The binder covers a surface of ribosome-binding factor A, from Chloroflexota, that spans helices, strands and loops. Hydrophobic side chains lie among charged and polar ones there, facing an 85-residue minibinder with three helices.

Target sequence: MSKRIERINFTIRKELGTLLSENINDPRFSMMTSITNVDTSPDLSNAKIYVSIFGDENERMSSMEALYSASNRLRILLSKKIKIRKIPKLNFFLDNDLNYSSEMNDLIDNVIYQDNNKSTFSD

Starting binder: MLLLNVPGFARLLARMERVSRNHPRMMVVYRRIRRLVGEFDRQYTAARAAGDGKRANEIQQHYHELLHRSMREFRDLLKETLAAN

Modelled complex:
């Protein structure tokens, strides 16, 4: 990745993050949504915007729907803040981070079960 | 307040507290997570009330990283506990 694309990715991440923080009034949108990565194509036609969202699966998907619906408006707002040759189309993806809802809940259930069985046998 | 108003996240925190009652190392990490949530909610709310979107974004990015790290640490403690039998 060129130094120019790396700088563009950094600038998009910062400015788009600010735009999200300024414009989040959609009830579908989780307040803890963070842009974790930006991958802009070398010809500046497309940018992959990876987001991490705290919430259960329904809350995360609702936030992604809000981002999809806002993508063209966010692109227009971004064009007013960033001076580059071409403002890329914004494509939002959920970051493949920890699935806190599913994995964590399953692990918690298993530890609680193990704790209860140890108490039953010991005492 | 903002994260505690997300019902799925709030339910997860309650379950984390419950399992931590029998596991002191988990309780240490759980209490850190609760502190970080409170700090985020207070600072983010103040930045939004001031109309400072740049600062609100910086606060969000900072606490998102710390919370992810702590949530991963909690998950790892759960796995360690199950593996130890």
């Amino acid at each position: 990745m060129s130094k120019r694309i790396e700088r563009i990715n950094f600038t998009i991440r910062k400015e788009l993050g600010t735009l999200l923080s300024e414009n989040i009034n959609d009830p579908r949108f989780s307040m803890m949504t963070s842009i974790t990565n930006v991958d802009t194509s070398p010809d500046l036609s497309n940018a992959k915007i990876y987001v991490s969202i705290f919430g259960d699966e329904n809350e995360r998907m609702s936030s992604m729907e809000a981002l999809y619906s806002a993508s063209n408006r966010l692109r227009i707002l971004l064009s007013k803040k960033i001076k580059i040759r071409k403002i890329p189309k914004l494509n939002f993806f959920l970051d493949n981070d920890l699935n806190y809802s599913s994995e964590m809940n399953d692990l918690i259930d298993n530890v609680i079960y193990q704790d209860n069985n140890k108490s039953t046998f010991s005492d | 307040m903002l994260l505690l108003n997300v019902p799925g996240f709030a339910r997860l925190l309650a379950r984390m507290e419950r399992v931590s009652r029998n596991h002191p190392r988990m309780m240490v990490v759980y209490r850190r997570i609760r502190r970080l949530v409170g700090e985020f909610d207070r600072q983010y709310t103040a930045a939004r009330a001031a109309g400072d979107g740049k600062r609100a974004n910086e606060i969000q990015q900072h606490y998102h990283e710390l919370l992810h790290r702590s949530m991963r640490e909690f998950r790892d403690l759960l796995k360690e506990t199950l593996a130890a039998n």

All structures and binding changes here are computed by a model, not measured. Each trial makes several swaps in the binder and is compared with the running best, initially the starting design. Because swaps arrive together, explanations are inferences.

## Trial 1

Is R72K+L78Y+K79Y cause for worry about binding?

Result: Yes, predicted binding worsens greatly. Beforehand, the binder's Leu78 nestles against the target's Met104, Leu107, Ile108 and Val111, its Lys79 forms a salt bridge with the target's Glu103, and its Arg72 only grazes the target. The variant cannot be placed reliably, so its contacts are unknown. Tyrosine may fit the leucine's site poorly, and it cannot replace lysine's charge.

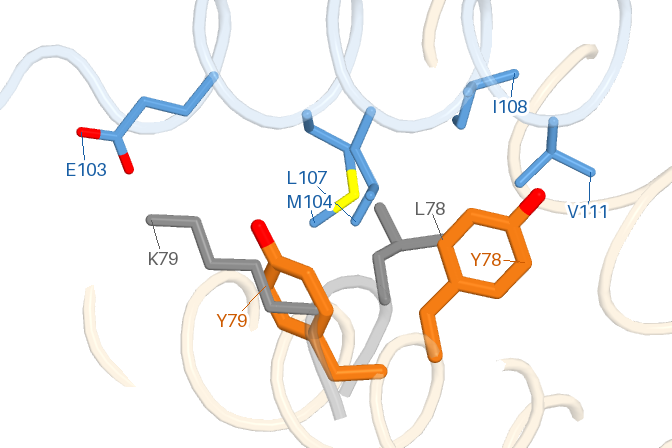
L78Y and K79Y near Glu103, Met104, Leu107, Ile108 and Val111, with old side chains gray, new ones orange and target residues blue. Here and below, any dashes link polar atoms that lie close in one sampled model; the text follows the consensus of the predictions, so the two can differ.

## Trial 2

Before Y63F+R72H+L78S goes on an order sheet, does it hurt binding?

Result: Yes, predicted binding suffers. In the binder's third helix, Phe63 loses a marginal contact and His72 gains a hydrogen bond to the target's Tyr100. Ser78 reaches only Leu107 of the target's hydrophobic patch, suggesting that a small polar side chain leaves too much uncovered.

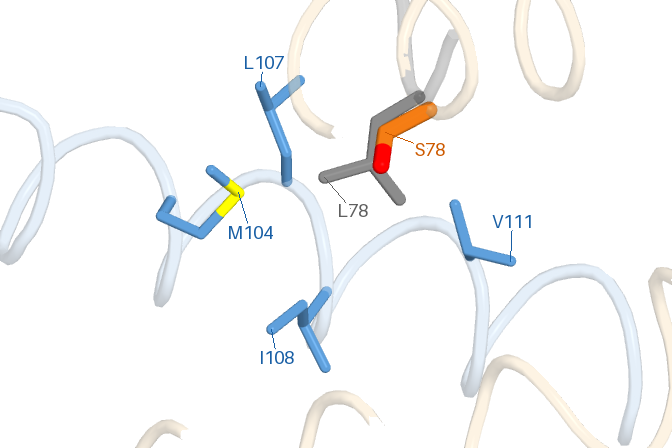
L78S beside the target's Met104, Leu107, Ile108 and Val111.

## Trial 3

Is R18A+F40Y+Q61G enhancing, neutral or detrimental to affinity?

Result: Detrimental, the model predicts. Binder position 18 has no lasting contact either way, and Tyr40 adds a hydrogen bond to the target's Met31 backbone. Glycine, however, removes the binder's Gln61 hydrogen bonds to the target's Arg13 and Ser34, and may also destabilize the third helix.

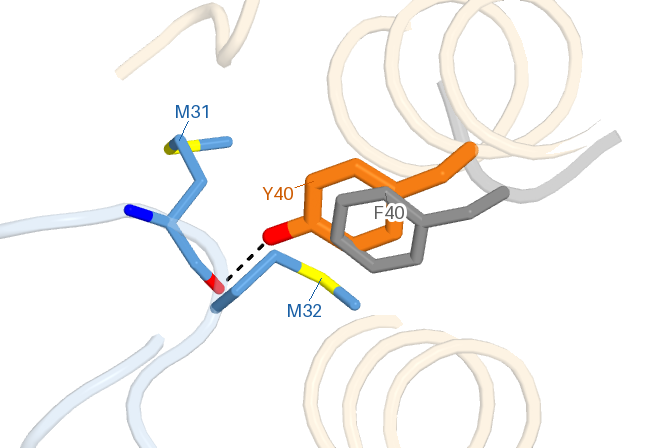
F40Y beside the target's Met31 and Met32.

## Trial 4

Does M16F+H23D+L82Y weaken or strengthen binding?

Result: It weakens predicted binding. The binder's Phe16 gains packing on the target's Met104 and Ile108, but Asp23 loses the histidine's contacts with the target's Val111 and Asp115, plausibly through charge repulsion. The binder's Tyr82 trades Val111 for the target's Gln114, and its Val19 and Leu78 also leave Val111.

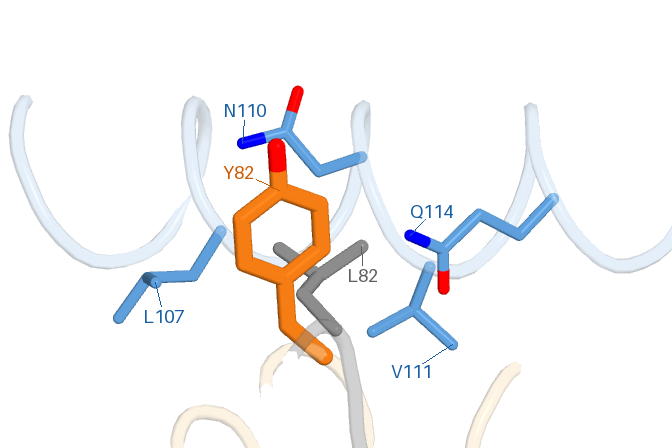
L82Y near the target's Asn110, Val111 and Gln114.

## Trial 5

Does F9K+Q61K+N85T help or hurt?

Result: It hurts, by prediction. The binder's Lys9 gains a salt bridge to the target's Glu59, while terminal position 85 stays peripheral. Its Lys61 forfeits the glutamine's hydrogen bonds to the target's Arg13 and Ser34, and a positive charge probably sits poorly near that arginine.

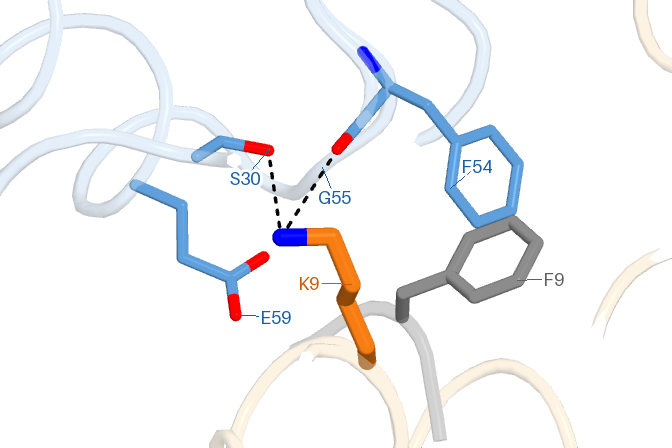
F9K beside the target's Phe54, Gly55 and Glu59.

## Trial 6

Does N57H+Y63L+R72F undermine what the running best does well?

Result: Yes, modelled binding declines. The binder's His57 keeps the asparagine's packing on the target's Gly17 and Thr18, Leu63 gives up a faint contact, and Phe72 meets the target's Tyr100. The binder's Arg48 loses its hydrogen bond to the target's Ser21 backbone, but the contacts offer no clear explanation.

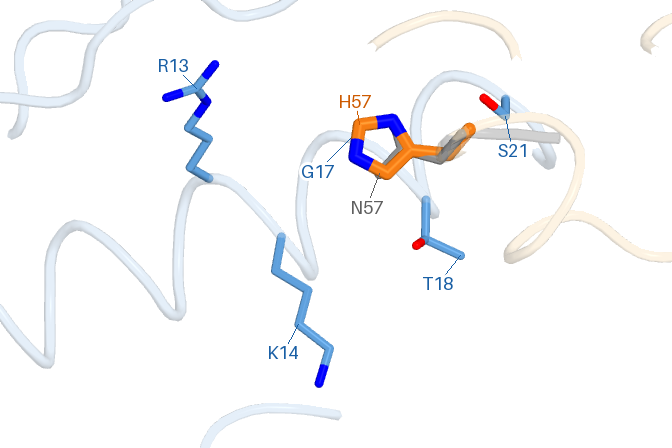
N57H near the target's Gly17, Thr18 and Ser21.

## Trial 7

Should P7F+F9W+F74L raise concern about binding?

Result: Yes, binding is predicted to worsen. In the binder's first helix, position 7 stays marginal while Trp9 gains packing on the target's Met32 and Phe54. However, binder residues Leu3 and Val6 lose contacts, and both Leu12 and the new Leu74 lose the target's Met104. The bulky indole may displace its neighbours.

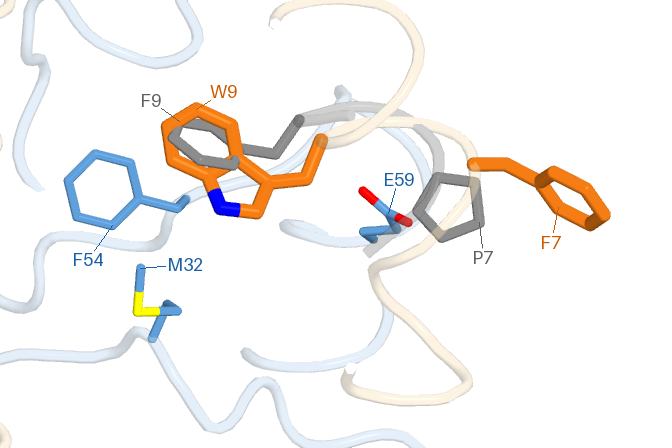
F9W and P7F near the target's Met32, Phe54 and Glu59.

## Trial 8

Would ordering Y44V+N57T+K79F mean giving up affinity?

Result: Yes, predicted affinity falls. The binder's Val44 still touches the target's Met31, and Thr57 still covers the target's Gly17 and Thr18. Phe79 keeps the target's Leu107 but cannot pair with its Glu103. Losing that salt bridge, along with backbone hydrogen bonds from the binder's Arg48 and Gln60, may explain the decline.

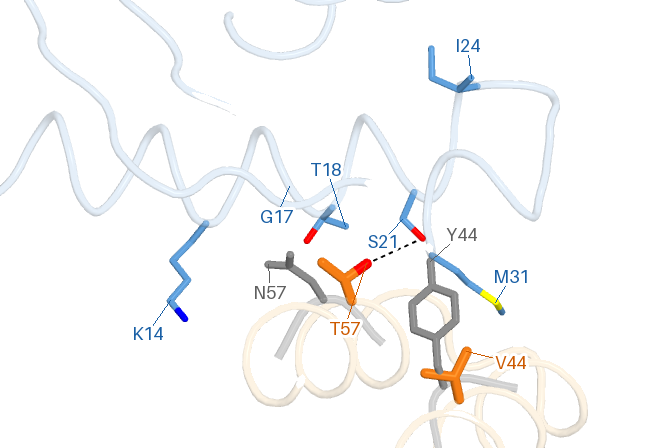
N57T and Y44V near the target's Gly17, Thr18 and Met31.

## Trial 9

How would you classify L12M+L78Y+L82F: enhancing, neutral or detrimental?

Result: Strongly detrimental to predicted binding. The binder's Met12 shifts from the target's Met104 to Ser101 and Asn105. Its Tyr78 hydrogen-bonds to the target's Leu107 backbone but abandons Met104 and Ile108, while its Phe82 loses the target's Asn110. The binder's Val19 also sheds contacts, suggesting that the larger rings pry the helices apart.

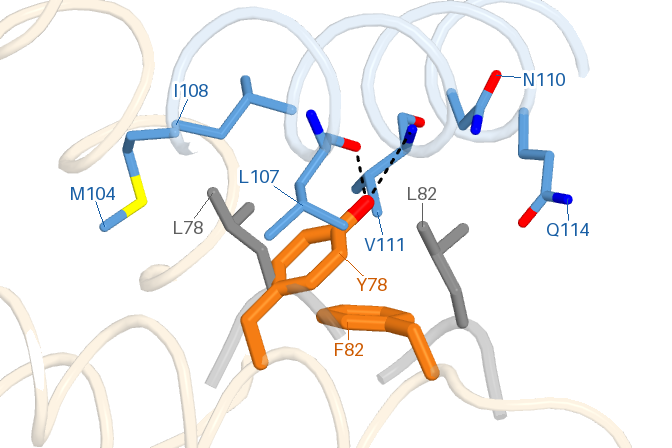
L78Y and L82F along the target helix from Met104 to Gln114.

## Trial 10

Is binding stronger or weaker with F40M+L78D+L82V?

Result: Much weaker, as modelled. The binder's Met40 loses the phenylalanine's contact with the target's Met32. Its Asp78 retains only the target's Leu107, and the shorter Val82 no longer reaches the target's Asn110 or Val111. Placing a carboxylate against a hydrophobic patch is probably costly, since it must shed water without a charged partner.

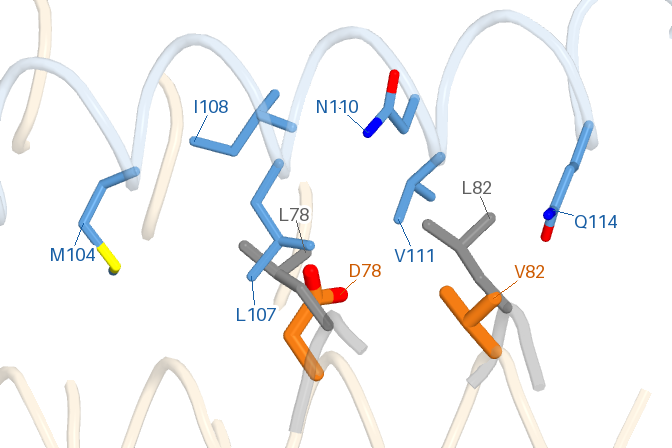
L78D and L82V near the target's Met104, Leu107, Ile108 and Val111.

## Trial 11

Is G8D+R18K+H23R a help or a hindrance?

Result: A hindrance to predicted binding. The binder's Arg23 forms a salt bridge with the target's Asp115 but loses the histidine's packing on Val111, and position 18 remains out of contact. Asp8 gives up the glycine's backbone hydrogen bond to the target's Glu59 and lies against the target's Asp56. That acidic pairing may explain why the binder's Arg11 loses its salt bridge there.

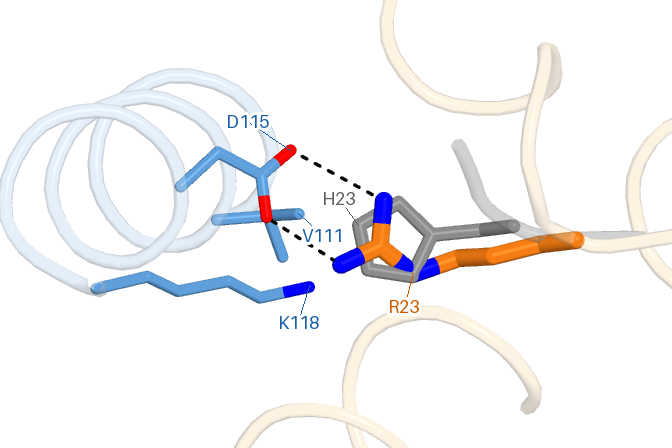
H23R beside the target's Val111, Asp115 and Lys118.

## Trial 12

Does H64Q+H68V+F74L undercut the running best?

Result: Yes, computed binding drops. The binder's Gln64 keeps the target's Ser34 and Phe54 but loses the histidine's hydrogen bond to Ser52. Its Val68 loses both packing and hydrogen bonding with the target's Tyr100, while its Leu74 this time holds Met104. Histidine's ability to pack and hydrogen-bond at once seems useful here.

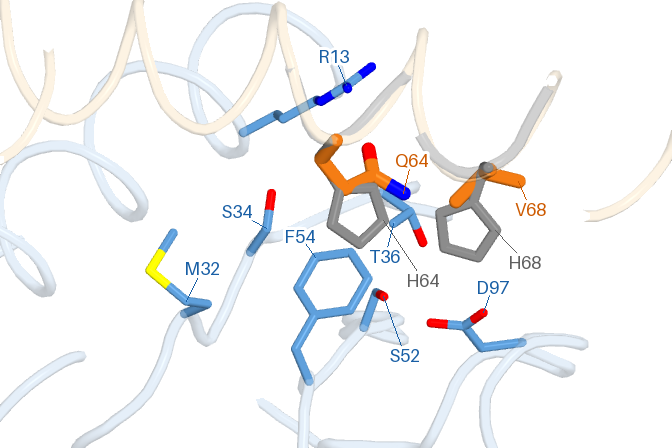
H64Q and H68V near the target's Ser34, Ser52 and Phe54.

## Trial 13

Is there reason to worry about R15I+N57L+H64N?

Result: Yes, binding is expected to worsen. The binder's Ile15 still packs on the target's Ile108, but lacks arginine's hydrogen bonds to Asn105 and salt bridge to Asp109. Its Leu57 moves from the target's Gly17 and Thr18 to Ser21. Its Asn64 exchanges the histidine's strand contacts for a hydrogen bond to the target's Thr33 backbone, apparently a poor trade.

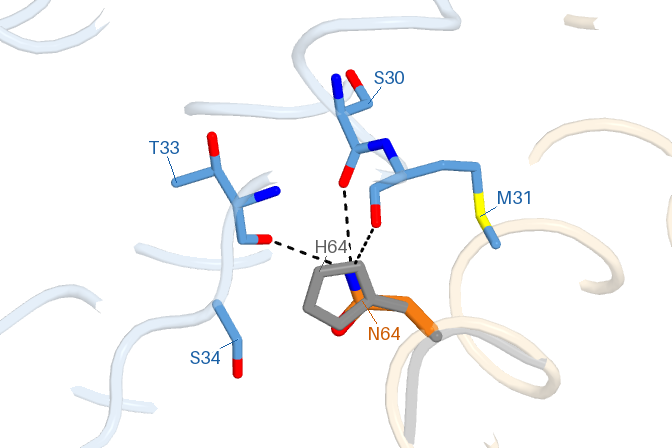
H64N near the target's Thr33 and Ser34, with the old binder laid onto the new pose.

## Trial 14

Before V6S+Q60N+R72F is ordered, does it hurt binding?

Result: No, it improves predicted binding and becomes the running best. The binder's Ser6 turns a packing contact with the target's Glu59 into a hydrogen bond, a plausible gain beside a carboxylate. Its Asn60 keeps the bond to the target's Thr33 backbone but drops that to Met31, and its Leu67 gains the target's Met32. Phe72 makes no lasting contact and also appears in trial 6, so its contribution is unclear.

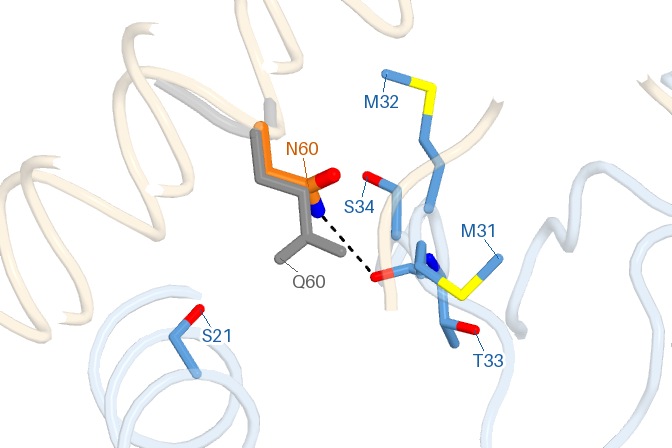
Q60N beside the target's Met31, Met32 and Thr33.

## Trial 15

Is the effect of L2F+A56V+K79E enhancing, neutral or detrimental?

Result: Detrimental in the prediction, so the trial 14 design stays. The binder's Phe2 touches the target's Met31 as leucine did, and its Val56 gains packing on the target's Ser21, though its Arg48 loses a hydrogen bond there. Glu79 replaces the salt bridge to the target's Glu103 with neighbouring negative charges, a likely penalty.

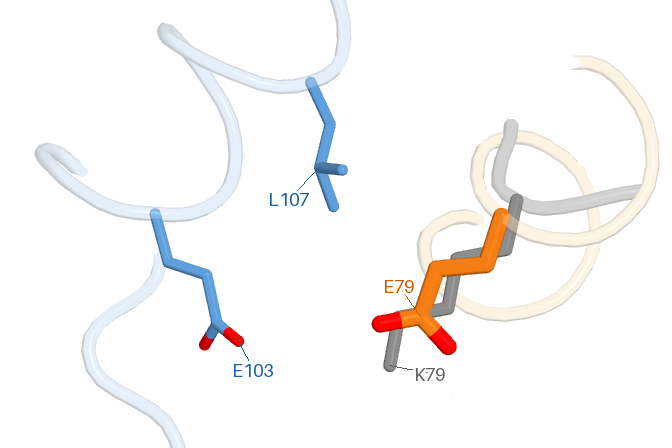
K79E beside the target's Glu103 and Leu107.

## Trial 16

Does M16Q+K54E+N60L weaken or strengthen binding?

Result: It strengthens predicted binding and becomes the running best. The binder's position 16 stays marginal, while Glu54, where lysine hardly reached the target, forms a salt bridge with the target's Lys14. Its Leu60 trades the hydrogen bond to the target's Thr33 for packing on Met32 and Ser34. Both the matched charge and the added nonpolar contact could contribute.

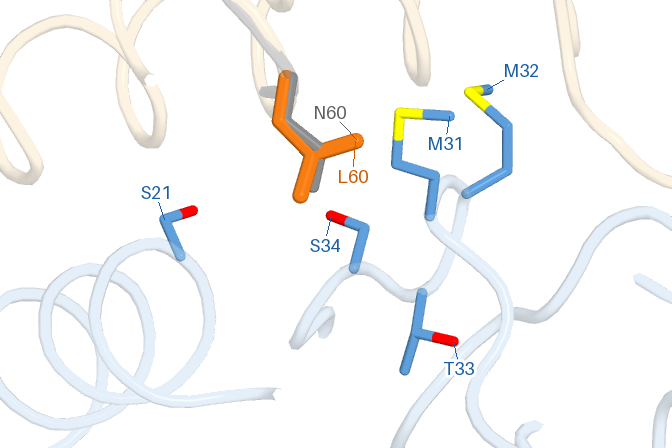
N60L beside the target's Met32, Thr33 and Ser34.

## What the target wants

The best design overall carries V6S+M16Q+K54E+Q60L+R72F, from trials 14 and 16, and is predicted to bind far better than the start, with a confidently modelled interface.

Final binder: MLLLNSPGFARLLARQERVSRNHPRMMVVYRRIRRLVGEFDRQYTAARAAGDGERANEILQHYHELLHRSMFEFRDLLKETLAAN

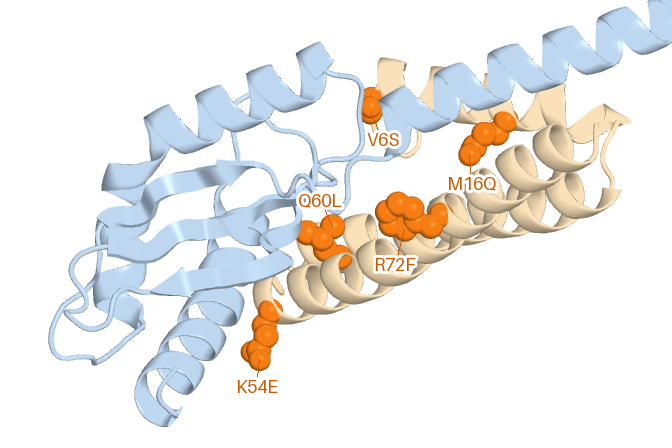
The whole final complex, with the target pale blue, the binder pale orange and side chains that differ from the start as orange spheres.

The predictions favor close hydrophobic cover of the target's Met104, Leu107, Ile108 and Val111, supplied by the binder's Leu12, Val19, Phe74, Leu78 and Leu82. Every trial that replaces Leu78 fares worse, though none changes it alone.

Around the target's Met32 and neighbouring strands, they favor nonpolar Phe40 and Leu60 on the binder, with Gln61, His64 and His68 providing hydrogen bonds. At the edges, they favor complementary partners: binder Arg11 for target Asp56, Arg15 for Asp109, Glu54 for Lys14, Lys79 for Glu103, Ser6 for Glu59 and His23 for Asp115.

They disfavor large rings or polar side chains at binder position 78, acids facing the target's acids, and new contacts gained at the expense of established packing.